# Minibinder designs against an Spx/MgsR family regulator

The target was an Spx/MgsR family RNA polymerase-binding regulatory protein from Chloroflexia bacterium.

Target sequence: MIDAWIYSSCSSCKSTEAMLRDSGIAFNRRDFFKERFSRDELASLLSQAGLTTGDVLSRRSKVYQSRQDEIDQLDDDALLALMIEEPTLLRRPIVIGDGGVVIGHNPGQLEALISANHDNPVLSKE

Starting binder sequence: SEEEEERIKEELLDRLFERVKPFDIEENLLINRGASKEEIDELLRGLKRVADEFLREGRRLLSERQFKKYKKEVEDMVFN

A model of the two together, with the target as the first chain:
Amino acid sequence: MIDAWIYSSCSSCKSTEAMLRDSGIAFNRRDFFKERFSRDELASLLSQAGLTTGDVLSRRSKVYQSRQDEIDQLDDDALLALMIEEPTLLRRPIVIGDGGVVIGHNPGQLEALISANHDNPVLSKE
Amino acid sequence: SEEEEERIKEELLDRLFERVKPFDIEENLLINRGASKEEIDELLRGLKRVADEFLREGRRLLSERQFKKYKKEVEDMVFN
């Protein structure tokens, strides 16, 4: 099953969601501005995916651009806490399924993820 | 008319989306290869130039009320 964490105004999210819908694959959609990550949720996601806080840090965001000296000095625990408070600091979308995690709009990785989940023998056999 | 302004706003945002898509892809490529802060900053400058272009066009075509809404949508799309 694919879970997609998105923000509807985000261009990367629009592109990724369009690919998911065009593929016909079932997915759970979560708008993380409306339903924030808890600390445990985000930490578990990163641990499960083998990712660091730096891997999901959005340097493009206005918050990072205005506070980068401060943010660059935070340890992982402090950065996680700030990401909960300021969700624009998270790269988006985040798509999780069998076979991996896709961060940001990456058509090649997303297509590979969709393929891995479309052929689930329990769910996809006719 | 309100319908005409909404159509103009939608068209501008559709065009902006197409202009931003290559930046979204390039950003991921840069991040995946461990690109420098300077390379990311250059991409952000390009994004800002695109945003400024679309804000100028929107200011010309939209009422003050609709422009305020449009500006927020441009900024959200470009600096996500």

All structures and binding changes described here were predicted by a computational model, and none was measured.

## Design 1: L29Q

With L29Q, in binder helix 1, predicted binding was essentially unchanged. Neither leucine nor glutamine kept a steady contact with the target, which probably explains why a polar side chain could stand in for a hydrophobic one. The starting design remained the incumbent, the best so far and the basis for the next design.

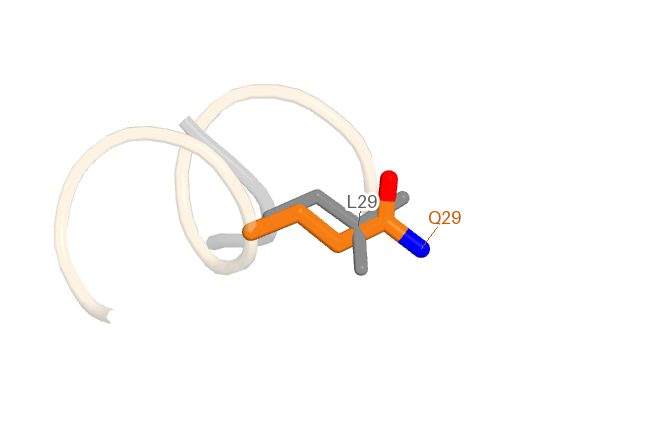
L29Q, with the old side chain in gray and the new one in orange; target residues, blue in these close-ups, are too distant to be drawn here. Each close-up shows one of several predicted models, with close polar atoms joined by dashes; the discussion ignores those that don't recur across predictions.

## Design 2: N28Y

The N28Y design was expected to be a weaker binder than the incumbent. N28, in helix 1, had hydrogen-bonded to target R91 and packed against target G104, both in loops. The variant could not be placed reliably on the target, so the tyrosine's contacts were unknown. A large ring may be hard to fit so close to the target's backbone. The mutation was dropped.

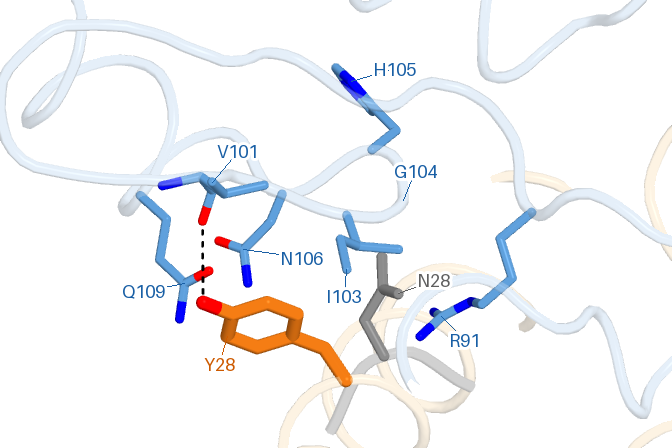
N28Y beside target R91, V101, I103, G104, H105, N106 and Q109.

## Design 3: D24S/F79V

D24S/F79V was predicted to destabilize the complex greatly. D24, in helix 1, had hydrogen-bonded to target S11 and S12, including the S12 backbone, and formed a salt bridge with target R60. F79, in helix 3, had packed against target K62.

The model found no dependable binding arrangement for the variant. Serine lacks the charge and reach that let aspartate link these target residues, and valine offers less packing surface than phenylalanine. Either loss could have mattered, and neither mutation was kept.

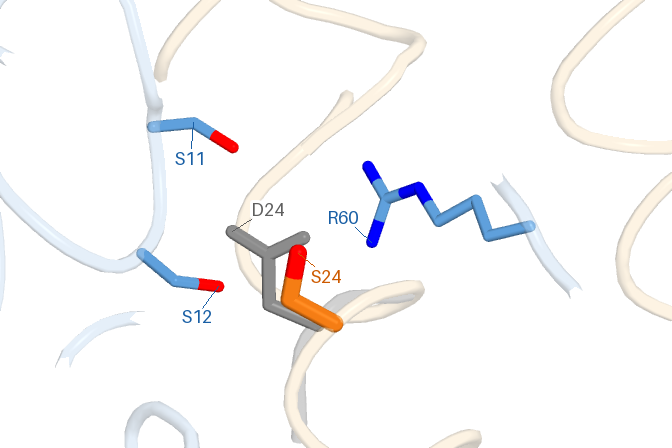
D24S near target S11, S12 and R60, with the variant superposed on the incumbent's pose.

## Design 4: E27A/N32R/N80V

The modelled interface deteriorated sharply with E27A/N32R/N80V. In helix 1, E27 had packed against target R60 and formed a salt bridge with it, while N32 only grazed target N106 and Q109. The binder's terminal N80 lay in light contact with target C10, S61 and R92.

How the variant would sit was uncertain. Removing the acid that paired with R60 was a plausible cause, although the added positive charge at 32 or the valine at 80 may have contributed. The incumbent stayed.

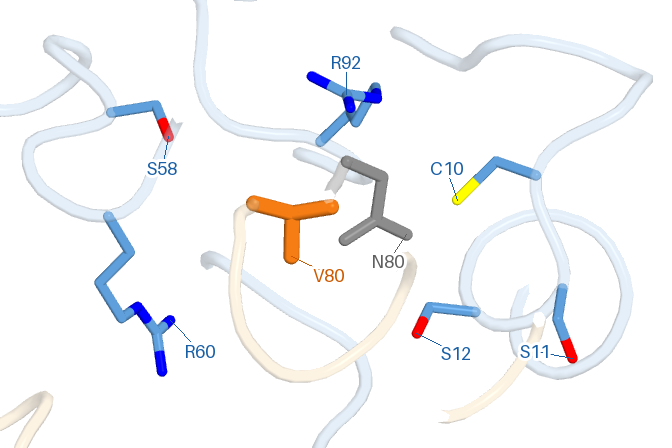
N80V with target C10, S11, S12, S58, R60 and R92.

## Design 5: K48F/F79I

K48F/F79I was predicted to stabilize the complex. K48, in helix 2, had made no lasting contact with the target, whereas F48 packed against Q65 on a target helix. I79 preserved the packing on target K62, so an aromatic ring did not seem necessary there. Elsewhere, binder L44 gained packing on target R59, and binder M77 formed a backbone-to-backbone hydrogen bond with target S11.

Nonpolar side chains can rest against the methylene groups of glutamine and lysine, which may explain the gain, though the share of each mutation was unresolved. This design became the incumbent.

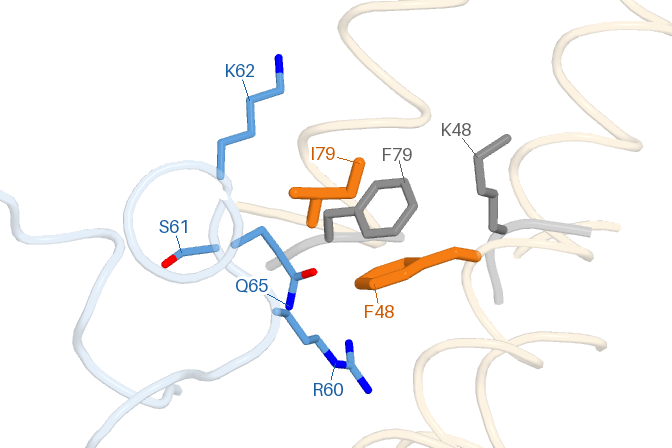
K48F and F79I alongside target R60, S61, K62 and Q65.

## Design 6: F23H/E27K/E75T

A much weaker binder was expected from F23H/E27K/E75T. In helix 1, F23 had only brushed target R60, while E27 formed a salt bridge with it. E75, in helix 3, had made a salt bridge with target K62.

The prediction did not settle on a trustworthy pose. Neither replacement for the glutamates could pair with a basic residue, and lysine at 27 would bring a positive charge toward R60. Poorer charge matching was a likely explanation, and the mutations were discarded.

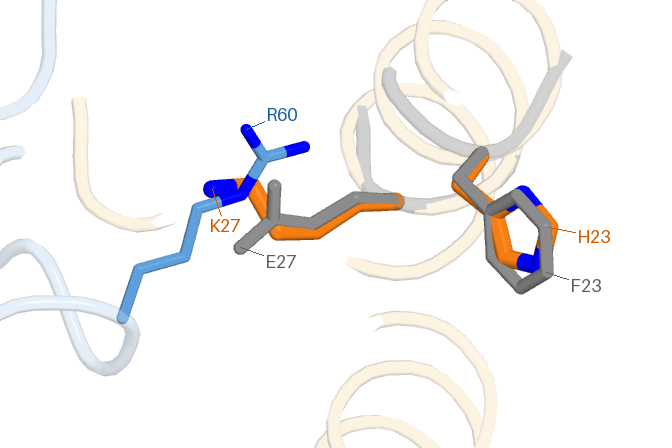
F23H and E27K near target R60, with the variant overlaid on the incumbent's pose.

## Design 7: F17H

F17H left the modelled interface about as good as the incumbent's. F17, in helix 1, had packed against S11 and K14 on a target helix. Histidine kept that packing and added hydrogen bonds to target S15 and the backbone of target S11, but binder M77 lost a backbone hydrogen bond to S11.

The polar ring appeared to suit this serine-rich surface, with gains and losses perhaps cancelling. The incumbent was unchanged.

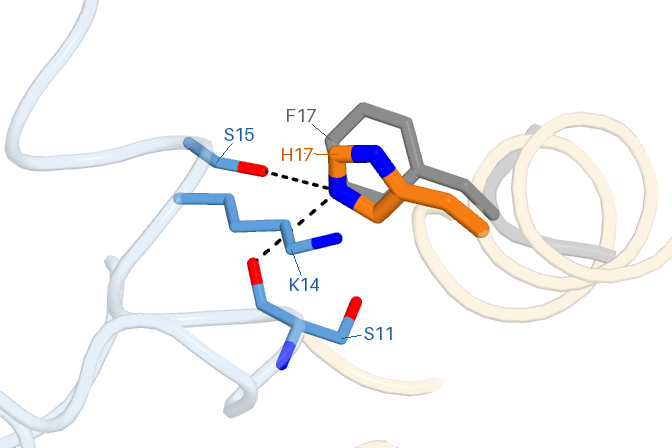
F17H next to target S11, K14 and S15.

## Design 8: F17Q/N28Y

Predicted binding fell steeply with F17Q/N28Y. Q17 hydrogen-bonded to target S15 but lacked the ring's packing on target S11 and K14. Y28 packed on target N106 and hydrogen-bonded to N106 and Q109, giving up asparagine's contacts with target R91, G104 and the H105 backbone. Binder I31 also lost its packing on R91, and binder M77 a backbone hydrogen bond to S11.

The new hydrogen bonds apparently did not make up for these losses. N28Y had already been unfavorable alone, so the cost of F17Q itself remained unclear. Neither was retained.

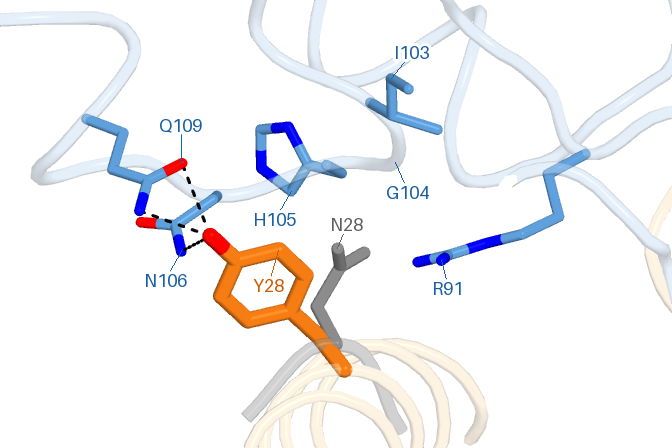
N28Y among target R91, I103, G104, H105, N106 and Q109.

## Design 9: D24S/K37R

For D24S/K37R, the prediction was a severely destabilized complex. D24 had linked target S11, S12 and R60, and K37, in helix 2, had hydrogen-bonded to target Q68. No reliable placement emerged for the variant.

Arginine retains lysine's charge and ability to donate hydrogen bonds, making D24S the likelier cause. Design 3 pointed the same way, although D24S was not tested alone. The incumbent was kept.

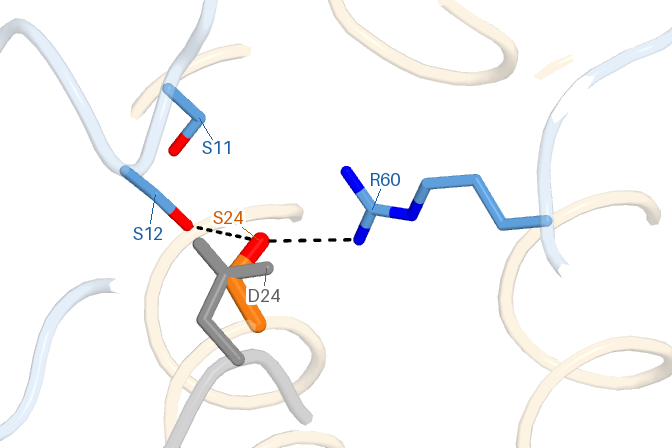
D24S with target S11, S12 and R60.

## Design 10: K37E/M77T/I79Q

K37E/M77T/I79Q made the modelled interface far worse. K37 had hydrogen-bonded to target Q68. In helix 3, M77 had packed on target S11 and bonded to it through the main chain, while I79 packed on target K62.

The variant's position on the target was too uncertain to assign contacts. Threonine is short and sits less readily in a helix than methionine, so it may have disturbed both packing and backbone geometry. The charge reversal at 37 and the polar residue at 79 were other possible causes. All were dropped.

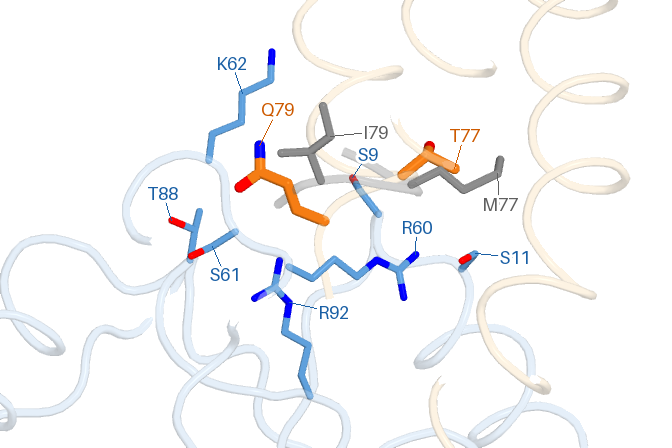
M77T and I79Q with target S9, S11, R60, S61, K62, T88 and R92.

## Design 11: L44Y

L44Y was expected to be a much stronger binder. In helix 2 of the incumbent, L44 had packed against target R59, whereas tyrosine reached both R59 and R60 in that loop. An aromatic face suits the long, flat-ended side chain of arginine, and this broader packing probably drove the gain.

Binder N28 also changed partners, leaving target R91, G104 and its hydrogen bond to the H105 backbone to pack on H105 and N106 and hydrogen-bond to N106. L44Y was carried forward in the new incumbent.

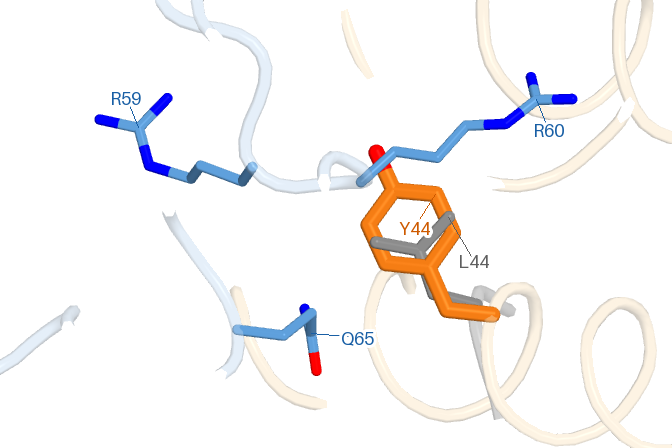
L44Y beside target R59, R60 and Q65.

## Design 12: N32S/E73K

The complex was predicted to be far less stable with N32S/E73K. Like the asparagine before it, S32 made only slight contact with target N106 and Q109. Position 73, in helix 3, had no consistent target contact as either residue. Binder N28 traded hydrogen bonds to target N106 and the I103 backbone for bonds to target R91 and the H105 backbone.

These contacts did not readily explain so large a loss. E73K made the binder more positive, which might be unfavorable against a basic site. The design was set aside.

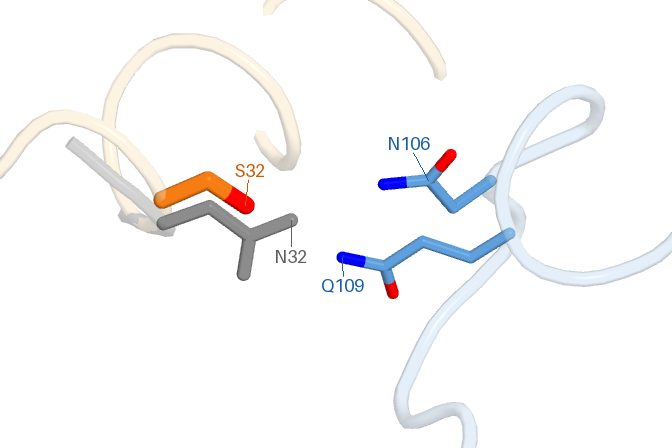
N32S near target N106 and Q109.

## Design 13: K72Y

With K72Y, the modelled interface deteriorated. K72, in helix 3, had lightly touched target Y7, and the tyrosine found no steady partner. Binder K37 meanwhile regained its hydrogen bond to target Q68. The new ring added no packing, but the contacts gave no clear reason for the decline. The incumbent kept its lysine.

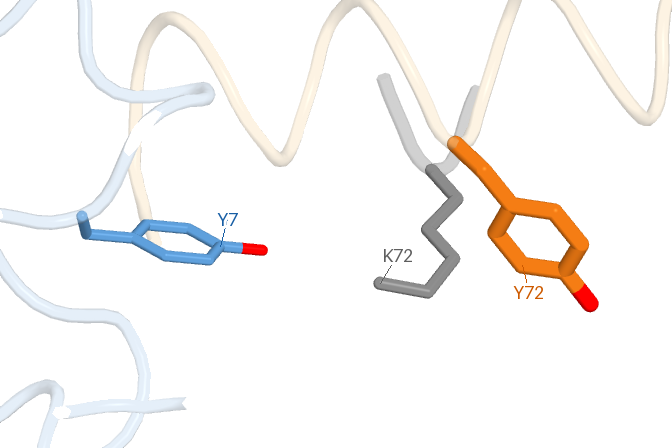
K72Y and target Y7.

## Design 14: F17H/N28A/K68R

F17H/N28A/K68R gave what was expected to be a stronger binder. H17 again kept the packing on target S11 and K14 while hydrogen-bonding to S15 and the S11 backbone. A28 packed on target N106, without asparagine's packing on H105 or its hydrogen bonds to N106 and the I103 backbone. Position 68, in helix 3, had no steady target contact before or after. Binder N32 gained a hydrogen bond to target Q109, and binder F48 lost its packing on target Q65.

The hydrogen bonds of N28 thus appeared dispensable, and a small, helix-favoring residue may have let helix 1 sit more comfortably. F17H alone had been neutral in an earlier background, and no single mutation could be credited here. All three passed into the new incumbent.

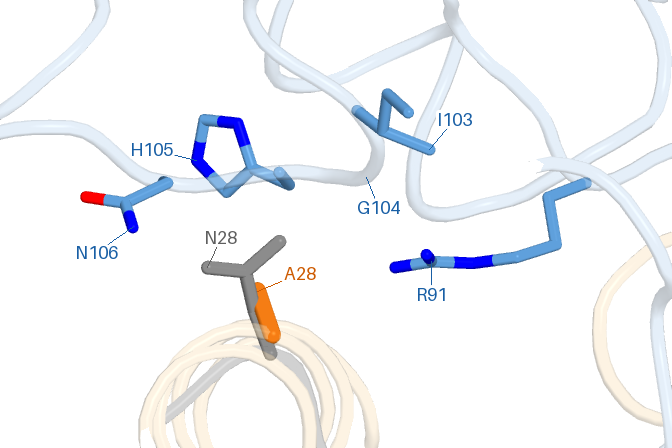
N28A with target R91, I103, G104, H105 and N106.

## Design 15: V20A/E27R/E75F

V20A/E27R/E75F was predicted to destabilize the complex substantially. V20, in helix 1, had skimmed target S11 and R60, and alanine skimmed only R60. The salt bridges from E27 to target R60 and from E75 to target K62 disappeared. R27 hydrogen-bonded to target Q68 and packed on target R59, bringing like charges close together, while F75 made no lasting contact.

The binder shifted on the target. Its H17 left target S11 and K14 for a hydrogen bond to S12, F23 packed on target R60, and D24 gained a salt bridge with target R91. As in design 6, losing both glutamates probably mattered most. The incumbent stood.

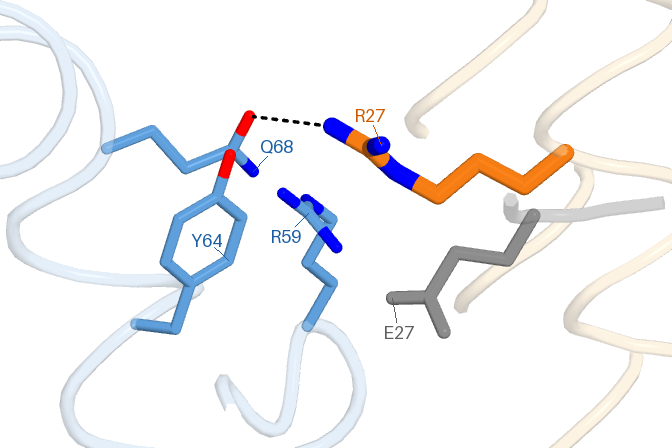
E27R with target R59, Y64 and Q68, the incumbent being superposed on the variant's pose.

## Design 16: V20H

A weaker binder was predicted for V20H. Valine had lain lightly against target S11 and R60, and histidine grazed only S11. Nearby, binder H17 gained a hydrogen bond to S11 but lost its packing on target K14 and its bonds to S15 and the S11 backbone. Binder A28 gained packing on target G104, and binder N80 a hydrogen bond to the target K62 backbone.

The larger side chain may have unsettled H17, one helical turn away, without making useful contacts of its own. V20H was not kept.

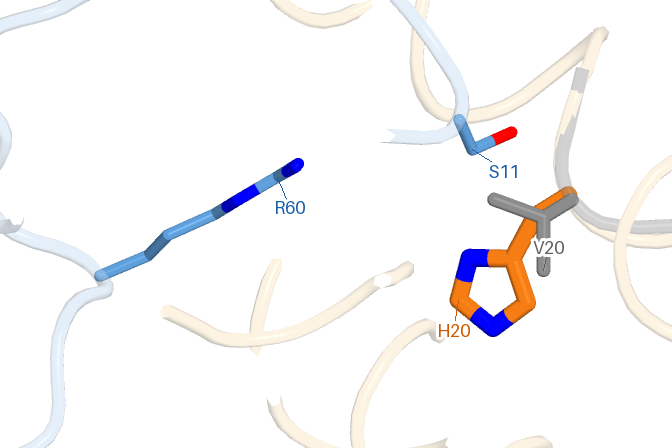
V20H near target S11 and R60.

## The resulting binder

The best design overall was design 14, which differed from the start by F17H/N28A/L44Y/K48F/K68R/F79I. It was expected to be a much stronger binder than the starting design, and its interface was predicted with confidence.

Final binder sequence: SEEEEERIKEELLDRLHERVKPFDIEEALLINRGASKEEIDELYRGLFRVADEFLREGRRLLSERQFRKYKKEVEDMVIN

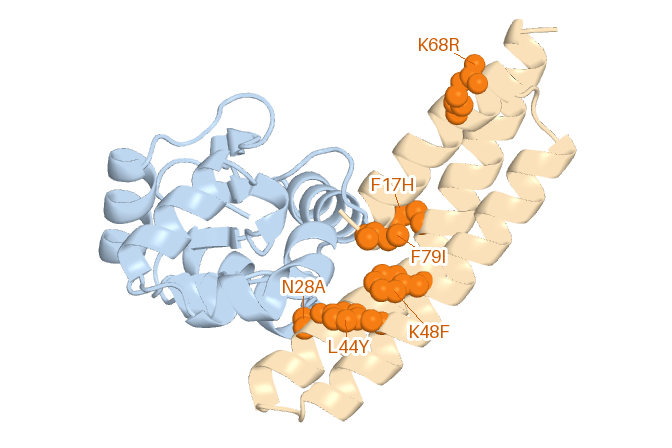
The whole final complex, with the target in pale blue, the binder in pale orange and the side chains that differ from the start as orange spheres.

## What this target wants from a binder

The predictions favored acidic and aromatic partners for the target's basic loop. Target R60 was central, forming salt bridges with binder D24 and E27, packing against Y44 and L47, and hydrogen-bonding to the backbone of V78. Tyrosine at 44 was the only single mutation predicted to improve binding. Target K62 paired with an acid at binder position 75 and a hydrophobic side chain at 79. Phenylalanine at 48 arrived with a predicted gain, though its contact with target Q65 did not persist.

Around target S11, the models favored aspartate at binder position 24, methionine at 77 and a ring at 17, either phenylalanine or histidine. Near target N106, a small residue at 28 was suitable, with N32 bonding to target Q109. Binder I25 on target H105 and P107, I31 on R91, D76 on Y7 and N80 on T88 and R92 completed the interface, although most of these positions were never varied.

The predictions argued against removing or reversing the acids at 24, 27 and 75, with the caveat that each was changed only alongside other mutations. They also disfavored tyrosine at 28 or 72, histidine at 20 and the N32S/E73K pair. New hydrogen bonds alone did not reliably improve predicted binding, and the favored designs added packing or polar contacts while keeping the salt bridges to target R60 and K62.